# Designing a minibinder for a flavodoxin from Methanomicrobiales

Target flavodoxin: MMRMRAVIVYKSLHHGNTKRVAGAMADACGADLVRLGERKTPDLRAYDLVGLGSGIYHSRHHPDLVAFTAKARFADDARAFLFSTAGVPSLAGLWHRPLRAALEGRRIPITGELCLPGYDTYAIFGLIGGINRGRPGDRELERAREFARSLVQGQGAGALS

Starting minibinder: SPIEEDEEALEELKEFYKLLERGERVAKKKLKKYRKKVRNGEASEEVLKRLEKIKKEGKSLKEYVKDYIKYLEEELEELRRRRRRRRRRR

In silico complex, binder last:
């Protein structure tokens, strides 16, 4: 079995919520880790699996991440997964729409989506002192690790059936 | 199970709805105070405009969440109805 190569590209601001999640997943599944905006635009052609994630701002992923996804150079057979940290994970279907659309416009298959609670002081939540203080915590980080491991194992296993 | 997943999502969304209502009440109080400050020359209209936007966006999200809760309640009832039919066939 050929070893799958994975990368996780993330944009993280303020509270570091997404950075902690991306780091946990990268460590758990052996992915390279790239913080968007620290270097030149990464070339993704070396990777079989690309994780893309940020906090949720204005009901969507960070616009830099969406723009990057729309024009990045992916391998021909690359697959992607999406992740976020948000005030309300149950609305992930709404939050993830623009990033999902960018990947679908590139015809890149999406193998999974994950949304975890994160400490959020944006807009109206700032008026009441924030929500999800202390989140993501250890339980959420372990969920992220399990999610990332399953995507790496699932892609390898599906190749021979 | 799909039923348990919908039950958990409903609980989270209903608590979130309460948080949005609380935030809206705070926004209304701050707007009243800031309108007076702007009339008195003690605050900028830019801060008032930002508060108005926050309140408007919060209300829009609150209405979306209310509709989504209704959708999930209908879905949950359908799932429970299907489970009852399968049990009767046994």
């Amino acid at each position: 079995m050929m070893r799958m190569r994975a990368v996780i590209v993330y944009k993280s601001l303020h509270h570091g919520n997404t950075k902690r999640v991306a780091g946990a997943m990268a460590d758990a599944c052996g992915a390279d880790l790239v913080r968007l905006g620290e270097r030149k635009t990464p070339d993704l052609r070396a990777y079989d699996l690309v994780g893309l994630g940020s906090g949720i701002y204005h009901s969507r992923h960070h616009p830099d991440l969406v723009a990057f996804t729309a024009k990045a150079r992916f391998a021909d057979d690359a697959r992607a997964f999406l992740f976020s940290t948000a005030g309300v994970p149950s609305l992930a279907g709404l939050w993830h729409r623009p990033l999902r659309a960018a990947l679908e416009g590139r015809r890149i298959p999406i193998t999974g989506e994950l949304c975890l609670p994160g400490y959020d002081t944006y807009a109206i939540f700032g008026l009441i002192g924030g929500i999800n203080r202390g989140r993501p915590g250890d339980r959420e980080l372990e969920r992220a690790r399990e999610f990332a491991r399953s995507l790496v194992q699932g892609q390898g296993a599906g190749a021979l059936s | 199970s799909p039923i348990e997943e919908d039950e958990e999502a409903l609980e989270e969304l209903k608590e979130f709805y309460k948080l949005l209502e609380r935030g809206e009440r705070v926004a209304k109080k701050k707007l009243k105070k800031y309108r007076k400050k702007v009339r008195n020359g003690e605050a900028s209209e830019e801060v008032l405009k930002r508060l108005e936007k926050i309140k408007k966006e919060g209300k829009s999200l609150k209405e979306y969440v209310k509709d989504y809760i209704k959708y999930l309640e209908e879905e949950l009832e359908e799932l429970r109805r299907r489970r009852r039919r399968r049990r009767r066939r046994r």

All structures here are computed, and every gain or loss in binding is a prediction, not a measurement.

## The helix faces along target residues 88–91 and 122–128

The first mutant changes the binder from V to Y at position 26, I to K at 54, E to M at 57 and Y to F at 68. It is expected to be a much weaker binder than the starting design, which remains the template, the best design so far and the basis for each new mutant.

In the template, V26 rests on target L127, I54 on target A123, I124 and L127, and Y68 on target L91, while E57 only grazes target Y122. The mutant has no reliable bound structure, so its contacts are unknown. A charged lysine on a hydrophobic patch is a plausible problem, but the changes cannot be separated.

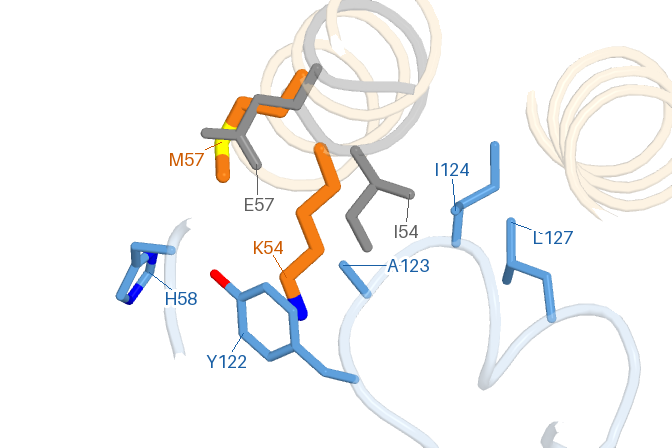
I to K at 54 and E to M at 57, overlaid on the template's pose near target Y122, A123, I124 and L127, with old side chains gray, new ones orange and target residues blue. Throughout, dashed lines are the polar contacts of just the one model drawn; the text goes by what most predictions agree on, which may be fewer bonds.

The next mutant combines A to V at position 9, E to K at 12, L to V at 51 and E to M at 57. It comes out far behind in the prediction, with no dependable placement on the target. Binder A9, L51 and E57 make only marginal contact, but E12 lies against target V88 and hydrogen-bonds to target S90, including its backbone. Lysine cannot accept hydrogen bonds as a carboxylate does, which may contribute to the loss.

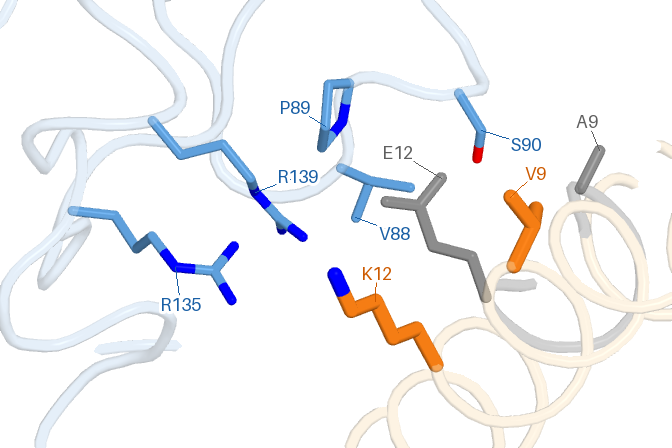
E to K at 12 and A to V at 9, near target V88, P89 and S90.

With L to F at position 13, F to Q at 16, L to R at 19 and I to M at 54, the design is expected to be a far weaker binder. All the original residues meet hydrophobic side chains: L13 touches target L91, F16 target V88 and F125, L19 target I128, and I54 the patch around target I124. Altering so much of this surface may be too disruptive, though the uncertain complex cannot show which change matters.

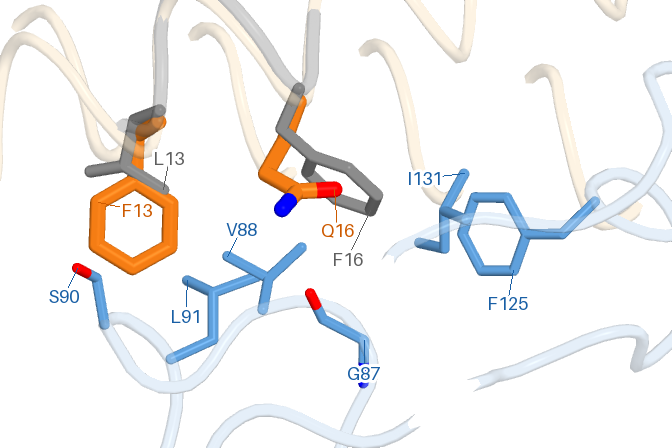
F to Q at 16 and L to F at 13, overlaid on the template's pose near target V88, S90, L91 and F125.

Another mutant carries R to H at position 22, E to D at 24, A to V at 27 and L to F at 61. It falls far behind in the prediction and cannot be placed with confidence. In the template, R22 leans on target I128, while E24, A27 and L61 just brush target I124, L127 and W95, respectively. Larger side chains at 27 and 61 could crowd the interface, but these light contacts do not settle the cause.

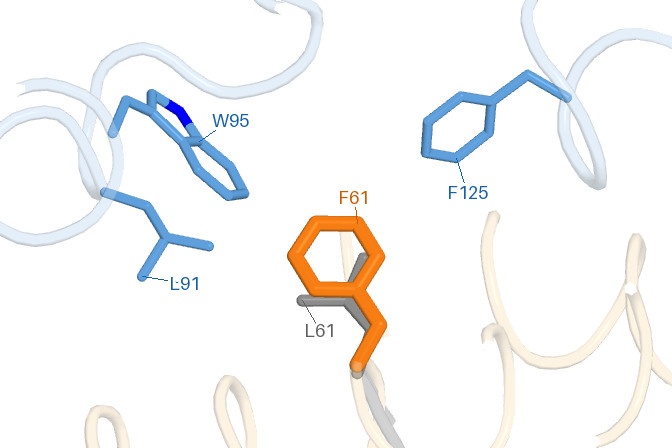
L to F at 61, overlaid on the template's pose near target L91, W95 and F125.

Changing L to I at position 20 gives what is expected to be a stronger binder, and this mutant becomes the template. Both residues touch target F125, but now binder L61, on the second helix, reaches that ring too. Isoleucine is as hydrophobic as leucine and branches closer to the backbone. That difference in shape may let both helices settle around F125.

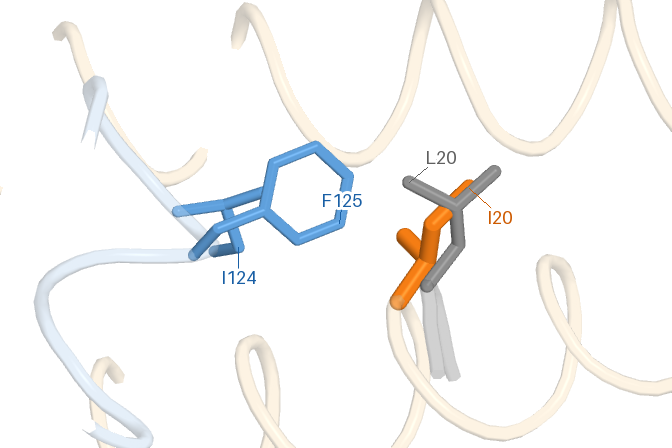
L to I at 20, beside target I124 and F125.

## The far end of the second helix

With R to L at position 82, the prediction is essentially level, and the template keeps its arginine. Neither side chain has a lasting contact with the target, which probably explains why removing a charge matters so little.

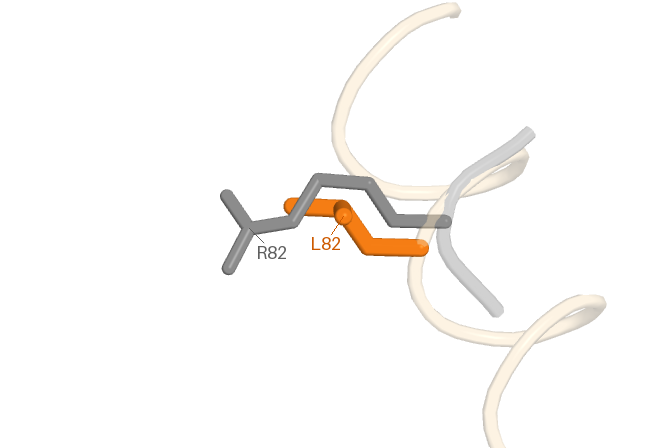
R to L at 82, with no target residue close enough to draw.

## The patch from target A123 to I131

I to R at position 54 is expected to make a much weaker binder. The isoleucine covers target A123, I124 and L127, whereas the arginine mutant yields no trustworthy complex. This single change suggests that the patch tolerates a long, charged side chain poorly, since it offers little to repay the loss of surrounding water. The earlier mutant containing K54 fits that reading.

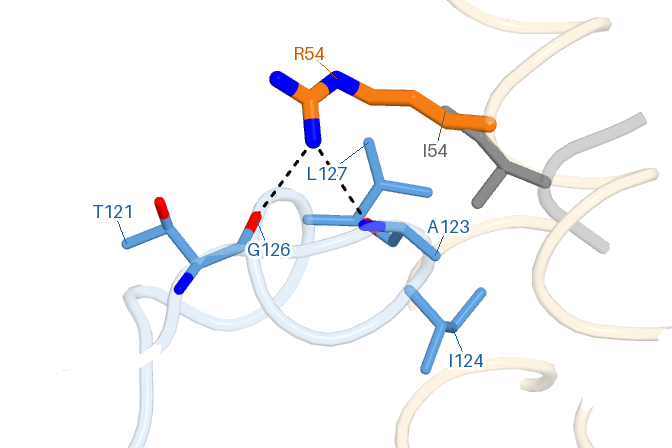
I to R at 54, near target A123, I124 and L127.

I to L at position 54 comes out behind in the prediction, so isoleucine stays. Leucine still touches target A123 and L127 but loses I124. Hydrophobicity alone therefore seems insufficient, and the position of the branch appears to matter. The same exchange of isomers at position 20 also favors isoleucine.

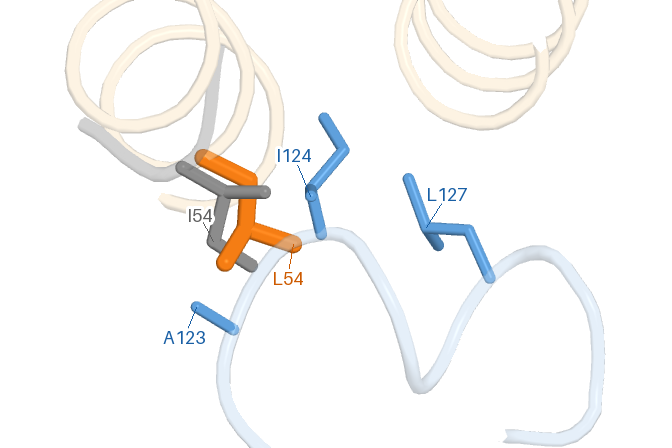
I to L at 54, beside target A123, I124 and L127.

A mutant with R to W at position 22, V to A at 26, E to L at 57 and L to I at 61 is expected to be a far weaker binder. Its bound arrangement is unresolved. The changes put at risk the contacts of R22 with target I128, V26 with target L127 and L61 with target F125, while E57 only skims target Y122 and A123. No single change can be blamed.

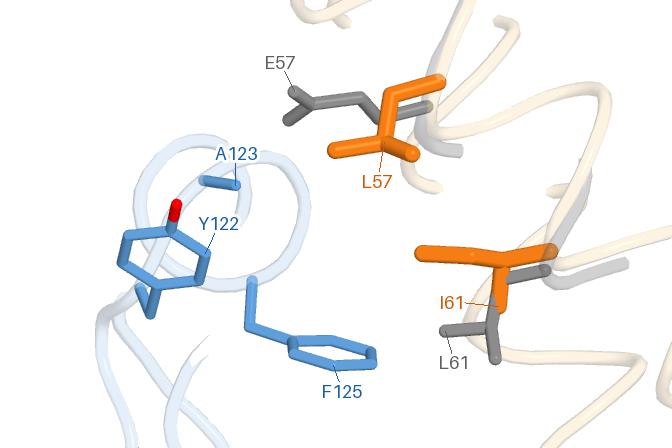
E to L at 57 and L to I at 61, overlaid on the template's pose near target Y122, A123 and F125.

A to T at position 27 comes out behind in the prediction and is not kept. Alanine lightly touches target I124 and L127, and threonine makes firmer contact with L127, so the contacts alone do not explain the loss. Threonine is less favorable in a helix and brings a hydroxyl to a nonpolar surface, and either could outweigh the closer fit.

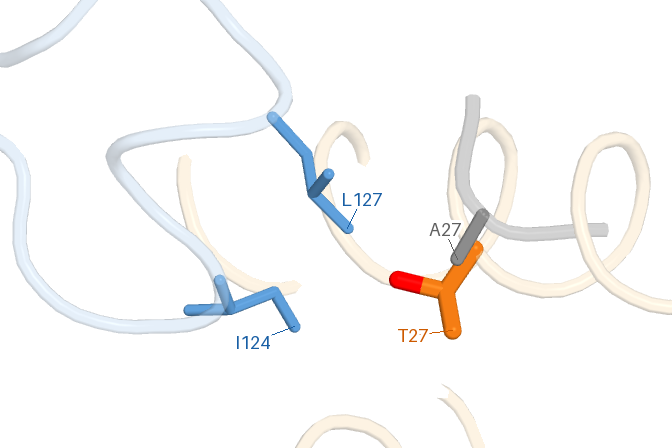
A to T at 27, beside target I124 and L127.

With L to N at position 19, the design is expected to be a much stronger binder, and it becomes the template. Leucine touches target I128, while asparagine reaches F125 and I131 as well. Elsewhere, binder L13 gains target V88 and binder F16 gains target G87, although binder I54 loses target L127.

A polar residue is a surprising match for these hydrophobic neighbors, and no new hydrogen bond to the target accounts for it. The spread of altered contacts suggests that the more compact side chain lets the first helix seat differently.

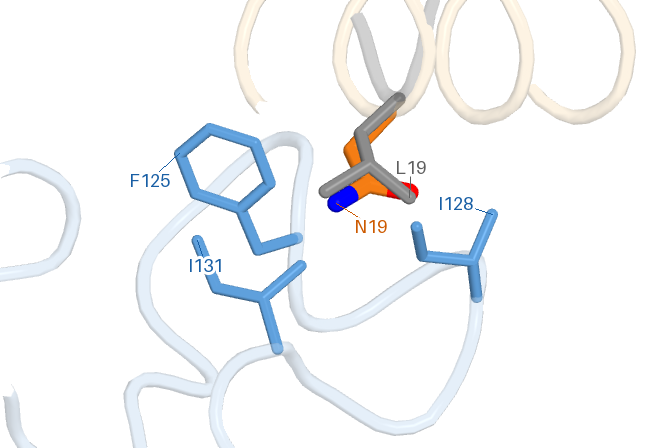
L to N at 19, beside target F125, I128 and I131.

## The loop from target G87 to L91 and its surroundings

The next mutant has K to F at position 14, F to Y at 16, Y to G at 68 and L to F at 72. It comes out ahead in the prediction, and all four changes enter the template.

Position 14 makes no steady target contact with either residue. Y16 retains the phenylalanine's contacts with target G87, V88, F125 and I131. G68 gives up most of the tyrosine's contact with target L91, while F72 reaches target S90, which leucine does not. Binder Y64 also trades target L91 for S59. Removing one ring and adding another a helical turn away may improve the fit, but no change can take the credit alone.

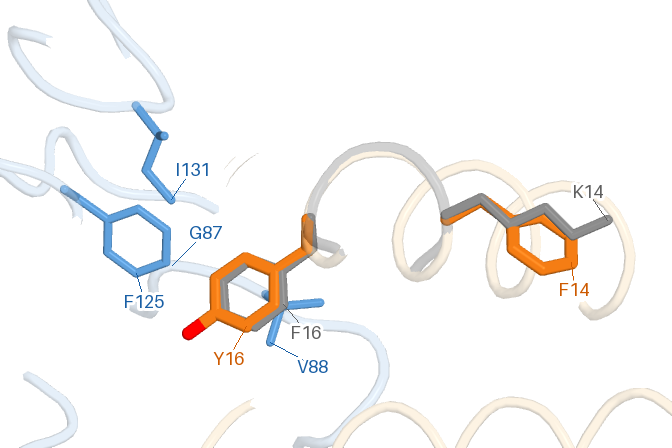
F to Y at 16 and K to F at 14, with target G87, V88, F125 and I131.

Combining L to S at position 13, E to L at 24, V to A at 26 and F to R at 72 is expected to give a much weaker binder. No convincing complex emerges. In the template, L13 sits against target V88, S90 and L91, V26 against target L127 and F72 against target S90, with E24 at the fringe of target I124. Shrinking two hydrophobic side chains and replacing a ring with a charge may remove too much nonpolar contact.

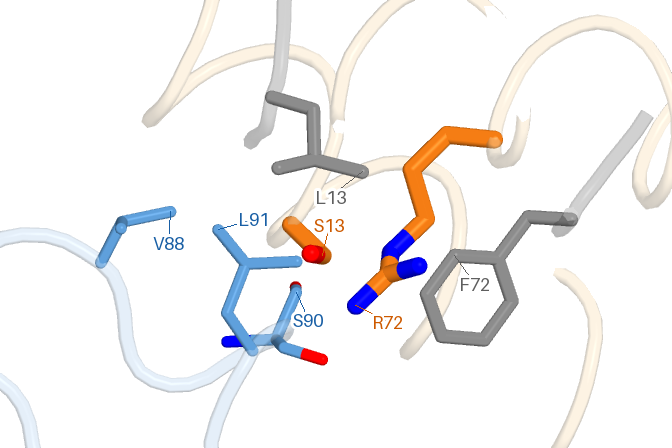
L to S at 13 and F to R at 72, overlaid on the template's pose near target V88, S90 and L91.

## Across both helices

V to I at position 26 leaves the prediction about even, so valine is retained. Isoleucine preserves the contact with target L127 and extends to I128. The site seems to accept either branched side chain, and the added contact brings no evident benefit.

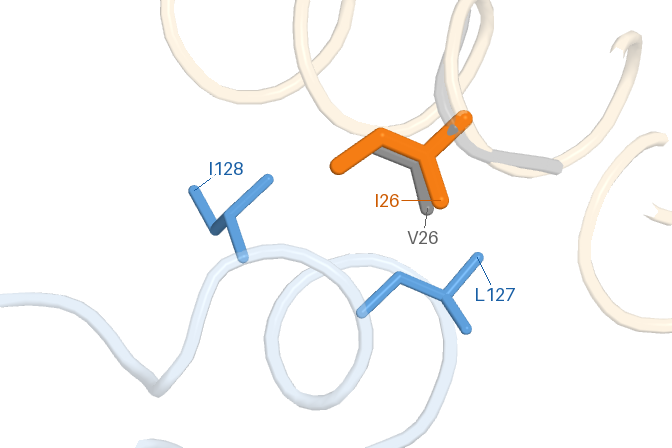
V to I at 26, beside target L127 and I128.

Y to I at position 64 is expected to yield a weaker binder, and tyrosine stays. Its ring spans target S59, L94 and W95, of which isoleucine keeps only W95. Binder I54 regains target L127, evidently without compensating. This site appears to need the reach of the larger side chain.

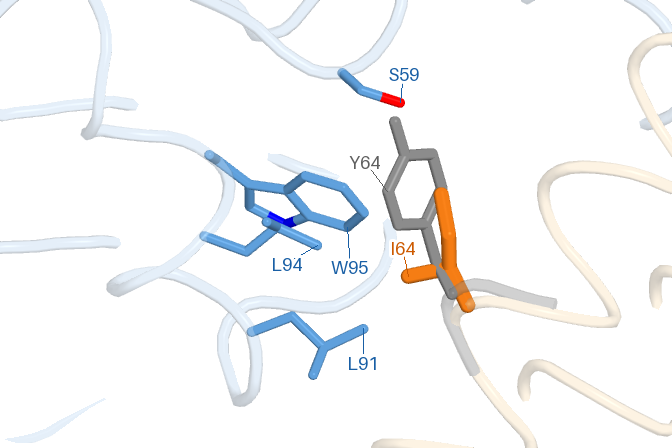
Y to I at 64, near target S59, L91, L94 and W95.

The mutant with L to M at position 13 comes out behind in the prediction and is set aside. Methionine keeps the contact with target L91 but loses V88 and S90. Although similar in size, its unbranched chain seems to fill the space beside the loop less well.

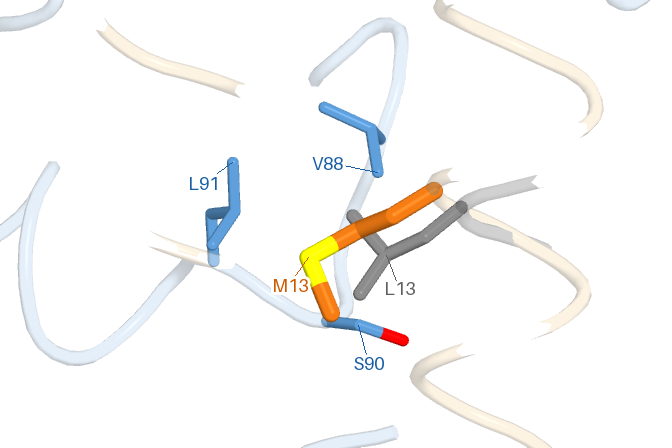
L to M at 13, beside target V88, S90 and L91.

E to T at position 15 makes no appreciable difference to the prediction, and the template is unchanged. Neither residue holds a contact with the target, even though the neighboring binder Y16 is central to the interface. Adjacent residues in a helix point in quite different directions.

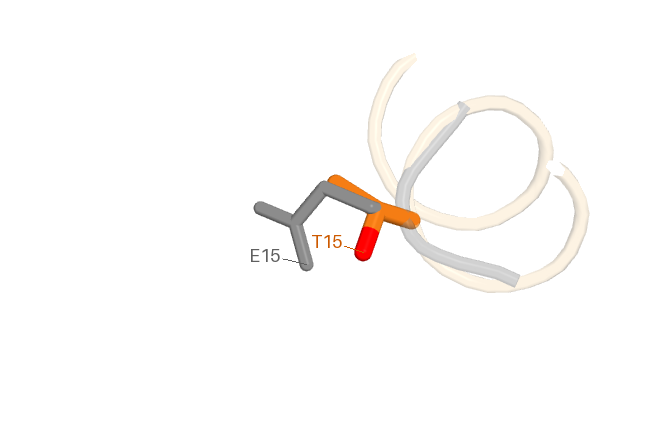
E to T at 15, with no target residue close enough to draw.

With L to W at position 13, the design is expected to be a far weaker binder, so leucine remains. Tryptophan touches target L91 and forms a hydrogen bond to S90, but loses V88. Binder E12 also loses target V88, and binder Y64 loses target S59 and L94. The bulky ring probably displaces both helices, at a cost that the hydrogen bond cannot repay.

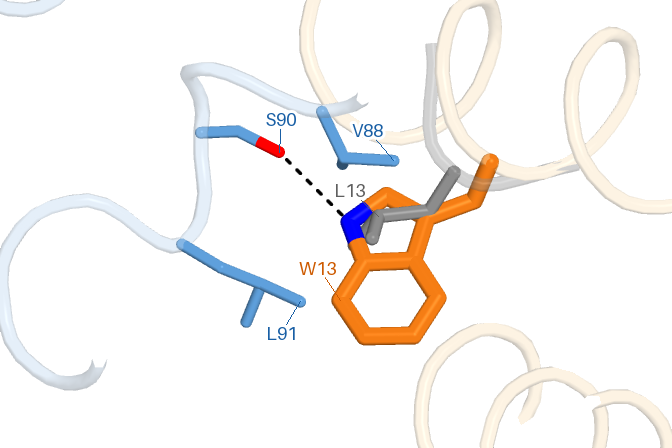
L to W at 13, beside target V88, S90 and L91.

## What the target asks of a binder

The best design overall carries L to I at position 20, L to N at 19, and the jointly introduced K to F at 14, F to Y at 16, Y to G at 68 and L to F at 72. It is expected to be a much stronger binder than the starting design, and its interface is predicted with confidence.

Final minibinder: SPIEEDEEALEELFEYYKNIERGERVAKKKLKKYRKKVRNGEASEEVLKRLEKIKKEGKSLKEYVKDGIKYFEEELEELRRRRRRRRRRR

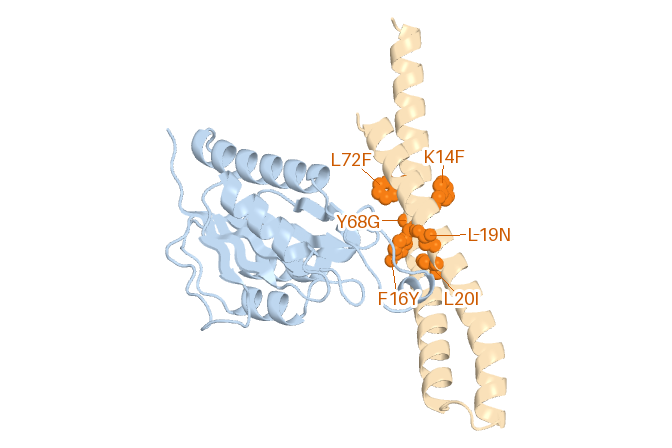
The final complex, with the target pale blue, the binder pale orange and side chains that differ from the start as orange spheres.

The predictions favor a largely hydrophobic interface with closely matched shapes. Around target F125, they favor an aromatic residue at binder position 16, asparagine over leucine at 19 and isoleucine over leucine at 20, with binder L61 joining from the second helix. Target A123 and I124 are best served by isoleucine at 54. Target L127 meets binder K30 and either valine or isoleucine at 26, with alanine preferred to threonine at 27.

At the loop around target S90, the favored design hydrogen-bonds through binder E12 and the backbone of A9, and fills the adjoining space with L13. Binder F72 also touches S90, though its separate value is untested. Tyrosine at 64 supplies the reach to cover target S59, L94 and W95.

The predictions argue against a positive charge at 54, methionine or tryptophan at 13, and shortening 64 to isoleucine. Changes away from the interface, at 15 and 82, offer little. A new contact or hydrogen bond is no assurance of improvement, and the predictions favor side chains that let their neighbors fit well too.